Client: My target is a plasmid mobilization protein from Campylobacter ureolyticus: MLKHRLTIRINDDLFEKIKSQANLTGLSISRYIRQALFKTKPPTHKFDKEVVYKLSEVGSNLNQLVYKIDNKECVSNENILKILIEIYNVLNEISKNIGDKTW

The starting design is a 91-residue minibinder: MDFEKFKEIASKAEEEISKNPDLNSKEGISIINLALEALLDIIEDLIKKLKKKKKKGDKKNKEKIKALKAFYKMLSNFYDKTEKKLEKLEQ

Backbone model:
């Protein structure tokens, strides 16, 4: 269910890399890009990189659940709870770090 | 802080979910929604704490707040979907 279109400009070196990687994996260029970005960690400042990265990771897992619900796929309550516990753990880490910051 | 509240809900949820594994269970969705509410409250509290501990021109807290607000919106959207499903089961 592809609802959104993004347009970006890329240089020739990146374009050739994408073409080569898509060919090696047997994917179309569009499918390769989607798969590669799904596994990629978000760019962050080096400060607080670990916490923001973990939050983005659990957010990706949550988006997968939303996708399944939107497509009326079976979603187990056990899997939902595991993701909620992961979210809790990340939020707990953030809470502990708020008190640690000194200049 | 509602971290202990979430732990209590999660413990009860593990027990209830073993009985009702699918999202179509009224009891299972109900306990999941309680866990979601607790997480949303935790996120709100963290955002408030970060705003109060803002340092001199330090942009680190602004990035954290932005990430937490974006995550709050994603989690709230998920909660809306599970709440709607619970409403249908209660009819």
């Amino acid at each position: 269910m592809l609802k959104h279109r993004l347009t970006i400009r890329i240089n020739d070196d990146l374009f050739e890399k994408i073409k080569s990687q898509a060919n090696l994996t047997g994917l179309s260029i569009s499918r390769y890009i989607r798969q590669a970005l799904f596994k990629t960690k978000p760019p962050t400042h080096k400060f607080d990189k670990e916490v923001v990265y973990k939050l983005s990771e659990v957010g990706s897992n949550l988006n997968q659940l939303v996708y399944k619900i939107d497509n009326k796929e079976c979603v187990s309550n056990e899997n939902i709870l595991k993701i909620l516990i992961e979210i809790y753990n990340v939020l707990n880490e953030i809470s502990k770090n708020i008190g640690d910051k000194t200049w | 802080m509602d971290f202990e509240k979430f732990k209590e809900i999660a413990s009860k949820a593990e027990e209830e979910i073993s009985k009702n594994p699918d999202l179509n269970s009224k009891e299972g969705i109900s306990i999941i929604n309680l866990a979601l509410e607790a997480l949303l409250d935790i996120i709100e509290d963290l955002i408030k704490k970060l705003k109060k501990k803002k340092k001199k021109g330090d942009k680190k807290n602004k990035e954290k707040i932005k990430a937490l607000k974006a995550f709050y919106k994603m989690l709230s959207n998920f909660y809306d979907k599970t709440e709607k499903k619970l409403e249908k089961l209660e009819q």

How does it sit?

Consultant: Its three helices cover a largely hydrophobic, helical face of the target. Binder F3 and F6 in helix 1 join L39 and L46 in helix 2 along the target stretch from L84 to S95. In helix 3, F71 and F78 cover the target from L55 to I69, while the loop after helix 1 lies beside target N77. These structures, like every effect on binding we discuss, come from computation rather than experiment.

Client: What does the first round, L23T/L39K/K64E, do?

Consultant: It ranks far lower than the start, and no reliable complex is predicted. Binder L23 originally touches target V75, L39 sits among target L84, I87 and Y88, and K64 forms a salt bridge with target D48. Burying a lysine and reversing a paired charge could both hurt.

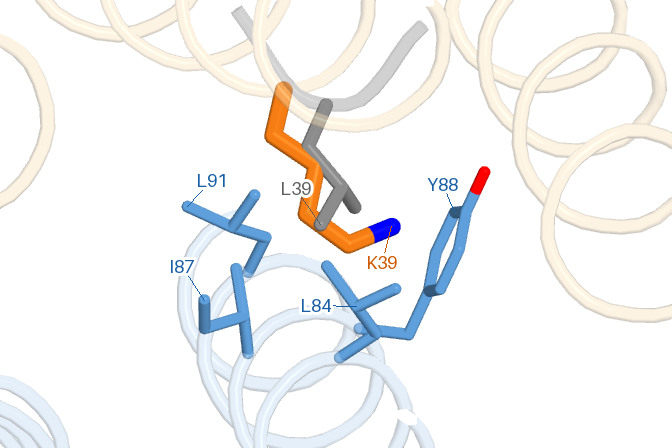
Binder change L39K is shown with the old side chain gray, the new one orange, and target L84, I87, Y88 and L91 blue. These views use one predicted model apiece and draw its polar contacts as dashes; some don't hold up in repeat predictions, and the text doesn't count them.

Client: And F3Y/I42M/D58L?

Consultant: Computed binding goes down sharply, leaving the binder's placement uncertain. Binder F3 and I42 both normally meet target L91, whereas D58, in a loop, has no lasting partner. The fit around L91 may be disturbed, but no change is isolated.

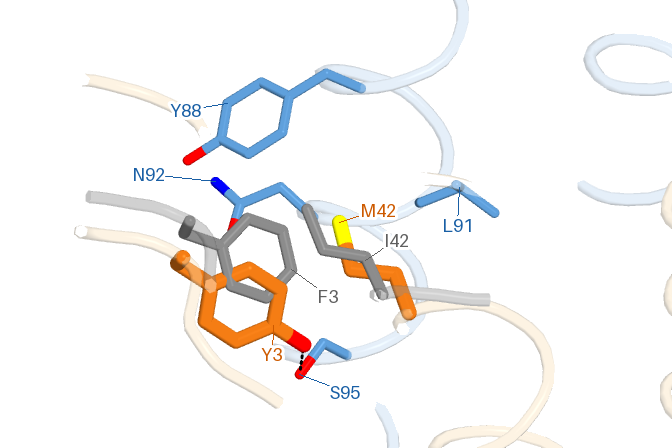
Binder changes F3Y/I42M appear beside target Y88, L91, N92 and S95.

Client: How about I17M/I43N/L46Y?

Consultant: That is much less likely to bind, by the model, which finds no dependable arrangement. In the start, binder I17 rests against target N77, E78 and L81, while I43 and L46 share target L91. Polar asparagine and bulky tyrosine may both suit that hydrophobic spot poorly.

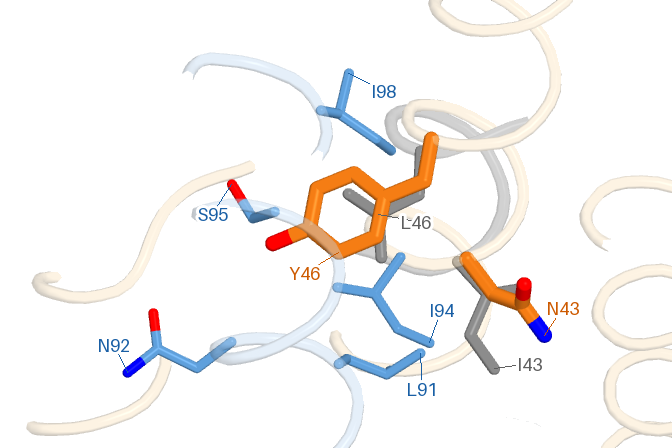
Binder changes I43N/L46Y appear with target L91, I94, S95 and I98.

Client: What comes of F3R/L46A/K55F?

Consultant: Predicted affinity is far lower, with no trustworthy structure. Binder K55 is a loop residue without a steady contact, but F3 and L46 both cover target L91 and S95. Charging one and shortening the other probably strips away hydrophobic contact.

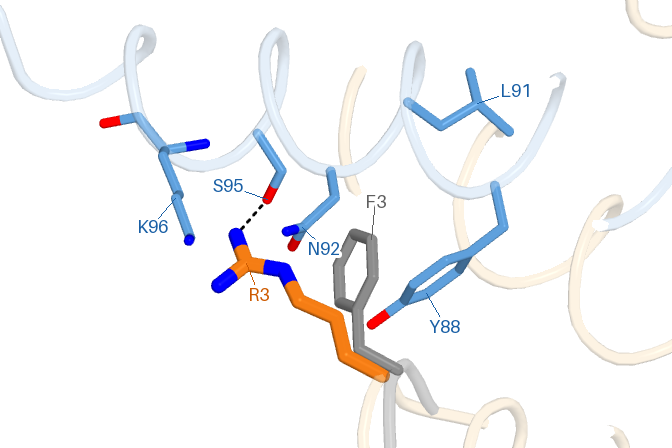
Binder change F3R is drawn with target Y88, L91, N92 and S95.

Client: And L46K alone?

Consultant: It ranks far lower, so the start remains the best design so far. The binder's leucine lies against target L91, I94 and S95, a mostly nonpolar site that likely resists a charge. The lysine variant cannot be placed with confidence.

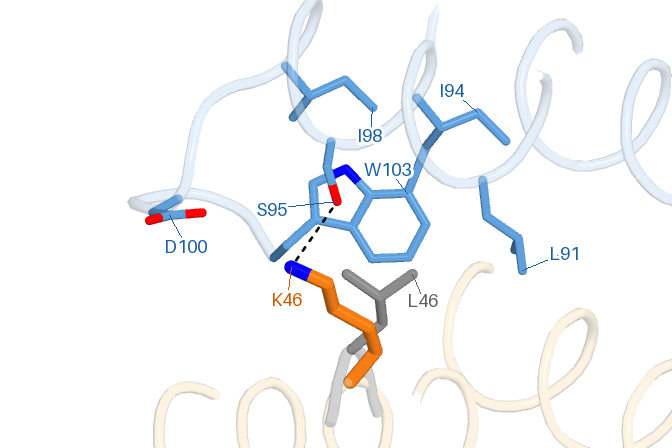
Binder change L46K is shown near target L91, I94, S95 and I98.

Client: What about D2L/K12E/E90K?

Consultant: Computed binding goes up, and all three changes carry forward. None of these positions, in helices 1 and 3, holds a target contact before or after. Elsewhere, the backbones of binder L23 and S25 gain hydrogen bonds to target N77, and binder I32 shifts from target L81 and L84 to N77. A better anchored loop may help, though the contacts do not explain how these changes produce it.

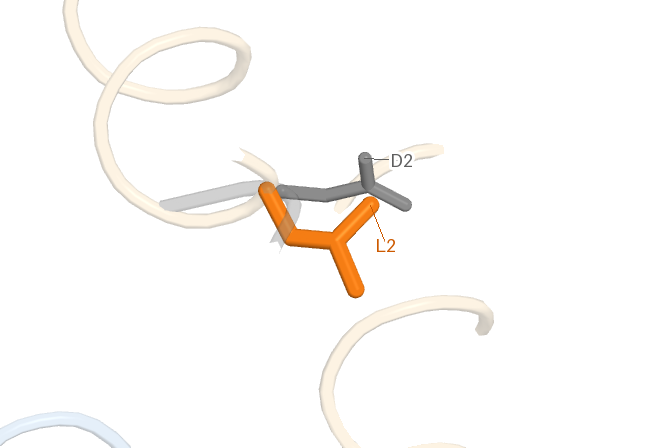
Binder change D2L is shown with no target residue close enough to draw.

Client: From that design, what does F3Y/N24V/M74E do?

Consultant: It is predicted to destabilize the complex greatly. Binder Y3 gains a hydrogen bond to target S95 but loses L91. Binder M74 lay against target G59 and L62, whereas glutamate only grazes L62 and N63. Binder position 24 stays marginal, yet its neighbors lose their bonds to target N77. Any of these losses could matter.

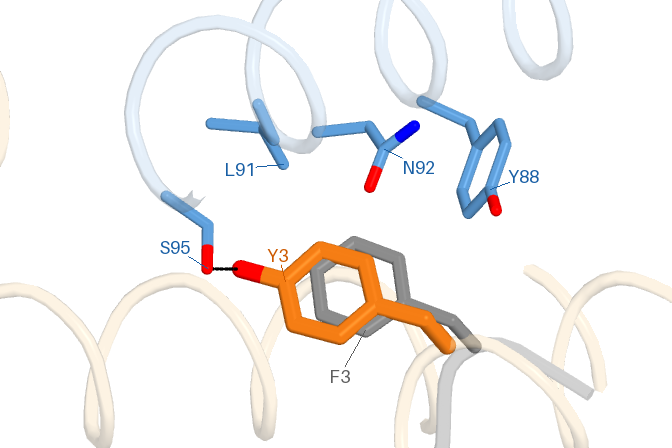
Binder change F3Y appears with target Y88, L91, N92 and S95.

Client: How does L46Y fare by itself?

Consultant: Predicted affinity is much lower. Binder L46 contacts target L91 and S95 here, and with tyrosine no convincing complex emerges. Since lysine also scores poorly, the site seems to need leucine's shape as well as its nonpolar character.

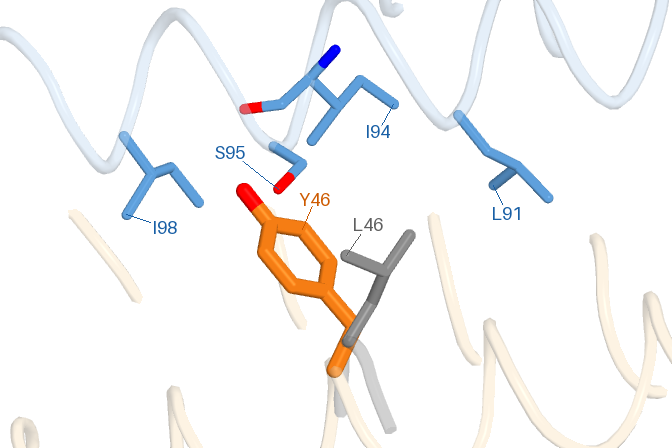
Binder change L46Y is drawn beside target L91, I94, S95 and I98.

Client: And F6W/K7E/L36V?

Consultant: It ranks lower. Binder W6 keeps the phenylalanine's partners, target L84, I85 and Y88, V36 still reaches target L84, and E7 adds a hydrogen bond to target Y88. Those local contacts explain little, though the loop's bonds to target N77 disappear.

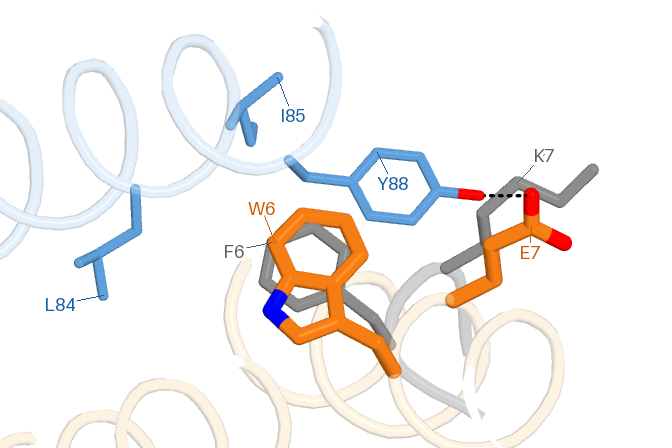
Binder changes F6W/K7E appear with target L84, I85 and Y88.

Client: What happens with F3N/L36A/L39A?

Consultant: By the model, it is far less likely to bind, and its position is unresolved. The original side chains together cover target L84, I87, Y88 and L91. Smaller replacements probably leave that hydrophobic strip poorly filled.

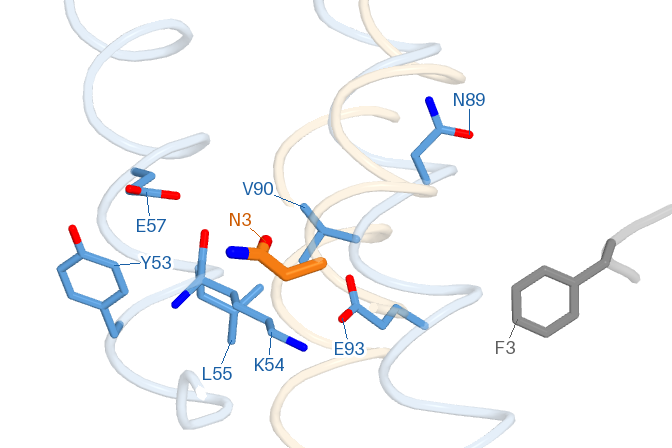
Binder change F3N is shown with the variant laid onto the earlier design's pose, near target Y53, K54, N89 and E93.

Client: What does K49R do?

Consultant: Computed binding is about the same, so the change is not kept. In helix 2, binder K49 only brushes target I98. Arginine rests against it and hydrogen bonds to target S95, but polar contacts at an interface edge may do little more than replace bonds to water.

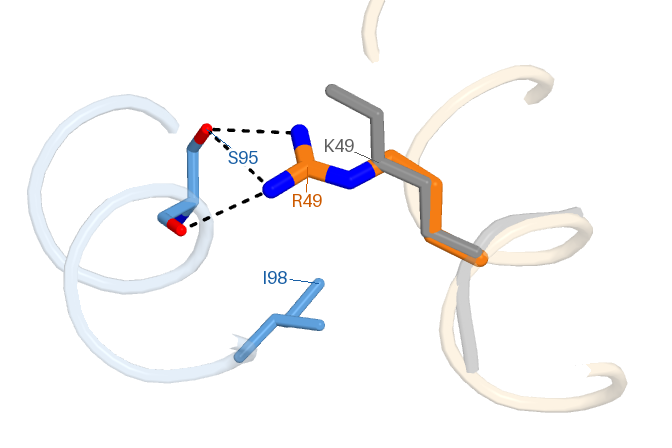
Binder change K49R appears beside target S95 and I98.

Client: And A10W?

Consultant: It ranks far lower. Binder A10, in helix 1, scarcely reaches target L81, while tryptophan contacts both L81 and I85. However, binder E14 loses target L81, and the bonds to target N77 pass from binder L23 and S25 to N20, P21 and D22. The large ring may force its surroundings into a poorer fit.

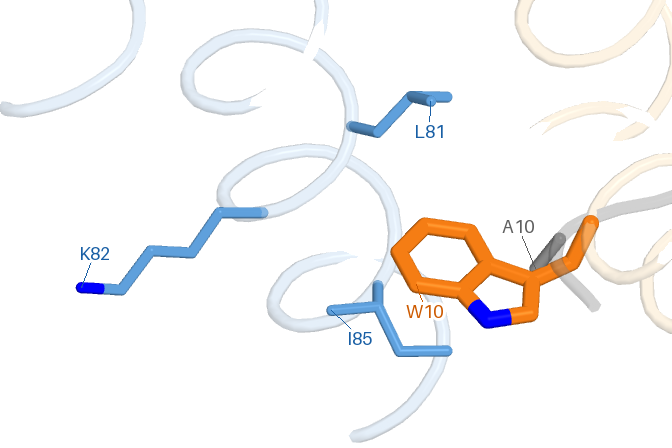
Binder change A10W is drawn with target L81, K82 and I85.

Client: How about I32Y?

Consultant: Computed binding drops steeply. This helix 2 position keeps its contacts with target N77 and I80, and tyrosine adds hydrogen bonds to N77. Binder L23 and S25 lose theirs, suggesting that the tyrosine competes with the loop for the same partner.

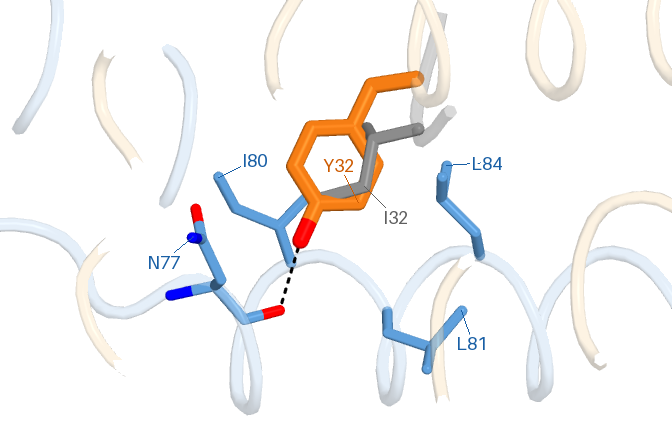
Binder change I32Y appears among target N77, I80, L81 and L84.

Client: What about A13Y?

Consultant: Predicted affinity is lower. Binder A13, in helix 1, touches only target L81; tyrosine also reaches N77 and E78, bonding to the latter's backbone. That apparently fails to repay the loss of the loop's bonds and of binder E14's contact with target L81.

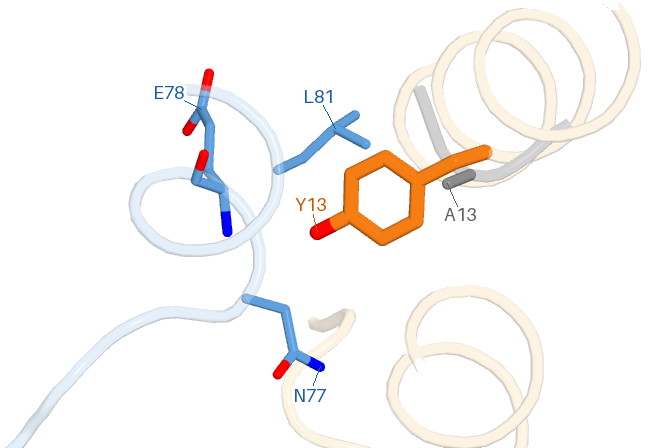
Binder change A13Y is shown beside target N77, E78 and L81.

Client: And F3E?

Consultant: It is predicted to destabilize the complex severely. Binder F3 spans target Y88, L91, N92 and S95, but glutamate keeps only Y88, and the loop's bonds to target N77 go too. This single change suggests that the broad, nonpolar ring matters in its own right.

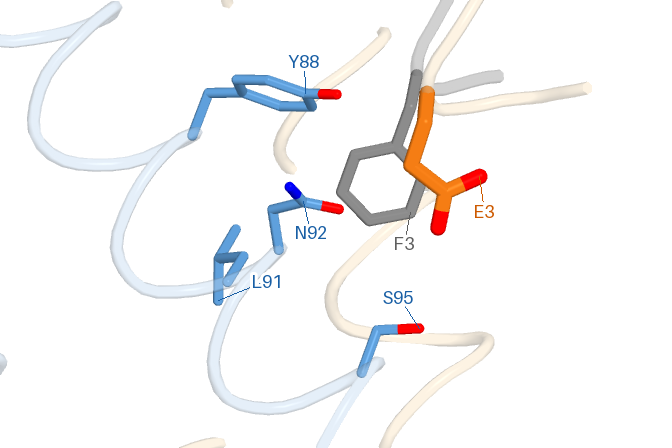
Binder change F3E appears with target Y88, L91, N92 and S95.

Client: What does L39Q/F78Y/K81E give?

Consultant: It ranks far lower, without a reliable structure. Binder F78 normally nestles among target L62, L65, V66, I69 and I80, and K81 pairs with target D70. The changes would bring a hydroxyl to that hydrophobic patch, an acid beside D70, and a polar amide to target L84, I87 and Y88. Their costs cannot be separated.

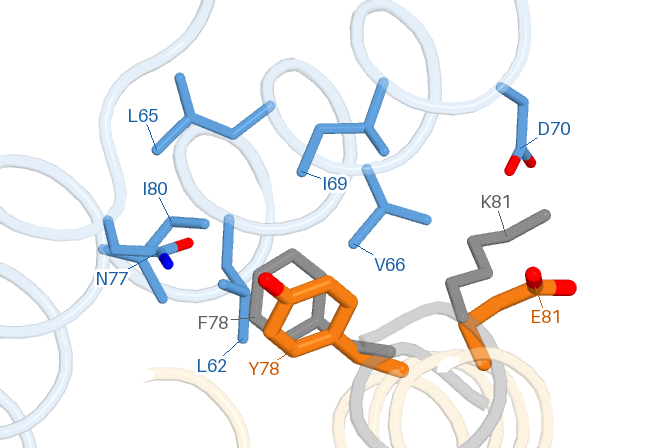
Binder changes F78Y/K81E are drawn with target L62, L65, V66, I69, D70 and I80.

Client: How does L50G fare?

Consultant: Predicted affinity is higher, making this the best design so far. Binder L50, in helix 2, leans on target I98, whereas glycine only skims I98 and W103. Meanwhile, binder N61 and K64 gain hydrogen bonds to target W103. Removing the side chain plausibly makes room for that terminal tryptophan.

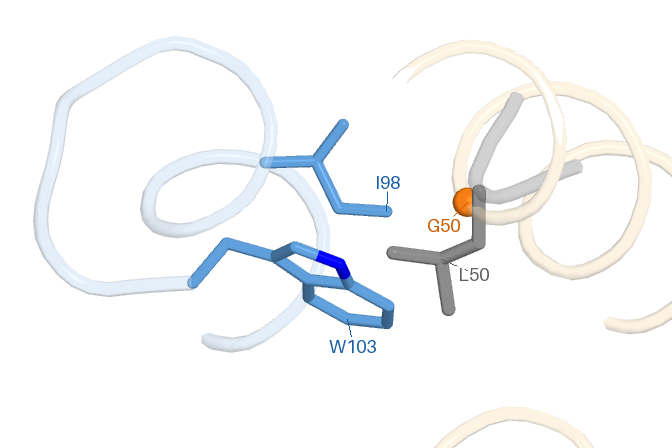
Binder change L50G is shown with the old binder laid onto the new pose, beside target I98 and W103.

Client: With G50 in place, what about E14Y/L36V/L46K?

Consultant: It is much less likely to bind, by the model. Binder Y14 and V36 retain target L81 and L84, respectively. Binder K46, though, trades leucine's contacts with target L91, I94, S95 and I98 for a hydrogen bond to S95, and the loop's bonds to target N77 vanish.

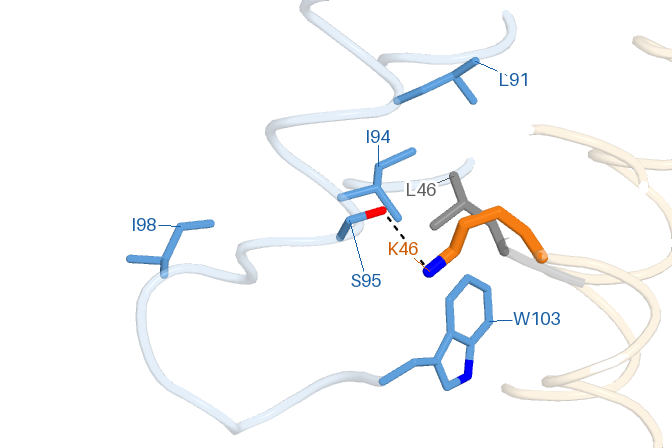
Binder change L46K appears with target L91, I94, S95, I98 and W103.

Client: And L46K alone on the G50 design?

Consultant: Computed binding falls heavily, so the leucine stays. Binder K46 hydrogen bonds to target S95 and the backbone of W103 but gives up the hydrophobic contacts. Binder S25 and K64 also lose their bonds to target N77 and W103, respectively. This change could therefore account for the previous round's drop by itself.

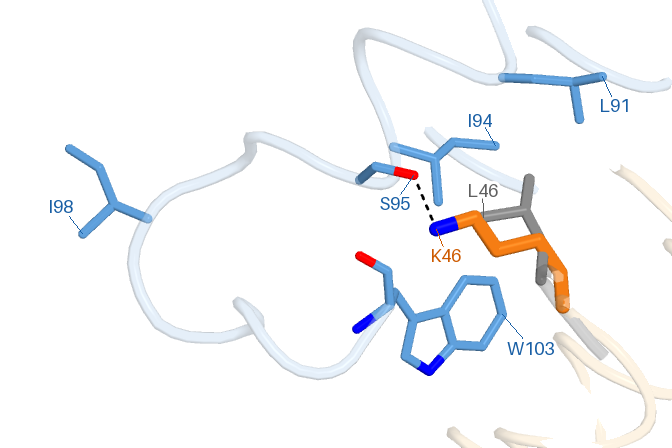
Binder change L46K is drawn near target L91, I94, S95, I98 and W103.

Client: Which design is best overall?

Consultant: The one carrying D2L/K12E/L50G/E90K, which ranks far higher than the start and has a confidently predicted interface: MLFEKFKEIASEAEEEISKNPDLNSKEGISIINLALEALLDIIEDLIKKGKKKKKKGDKKNKEKIKALKAFYKMLSNFYDKTEKKLEKLKQ

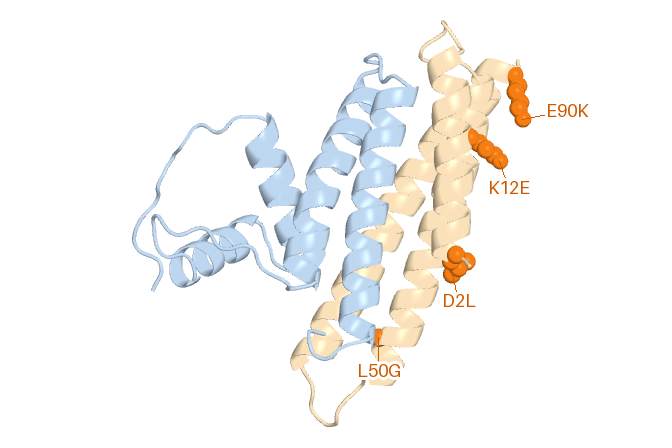
The whole final complex shows the target in pale blue and the binder in pale orange, with orange spheres for side chains that differ from the start.

Client: So what does this target want from a binder?

Consultant: The predictions favor a continuous hydrophobic face. That means phenylalanine at binder position 3 and leucine at 46, both against target L91, where single changes give the clearest evidence. Binder F6, L36 and L39 cover the patch around target L84, while F71, M74 and F78 follow the target helix bearing L62, and K81 supplies a positive charge for target D70. Support for these comes only from contacts or combined changes.

At the edges, the predictions favor leaving room: alanines at binder 10 and 13, isoleucine at 32, a loop whose L23 and S25 backbones can bond to target N77, and glycine at 50 near target W103. They disfavor charged or polar residues in the hydrophobic face, tyrosine at binder 46, and added large rings near target N77 and L81, even when these bring new hydrogen bonds.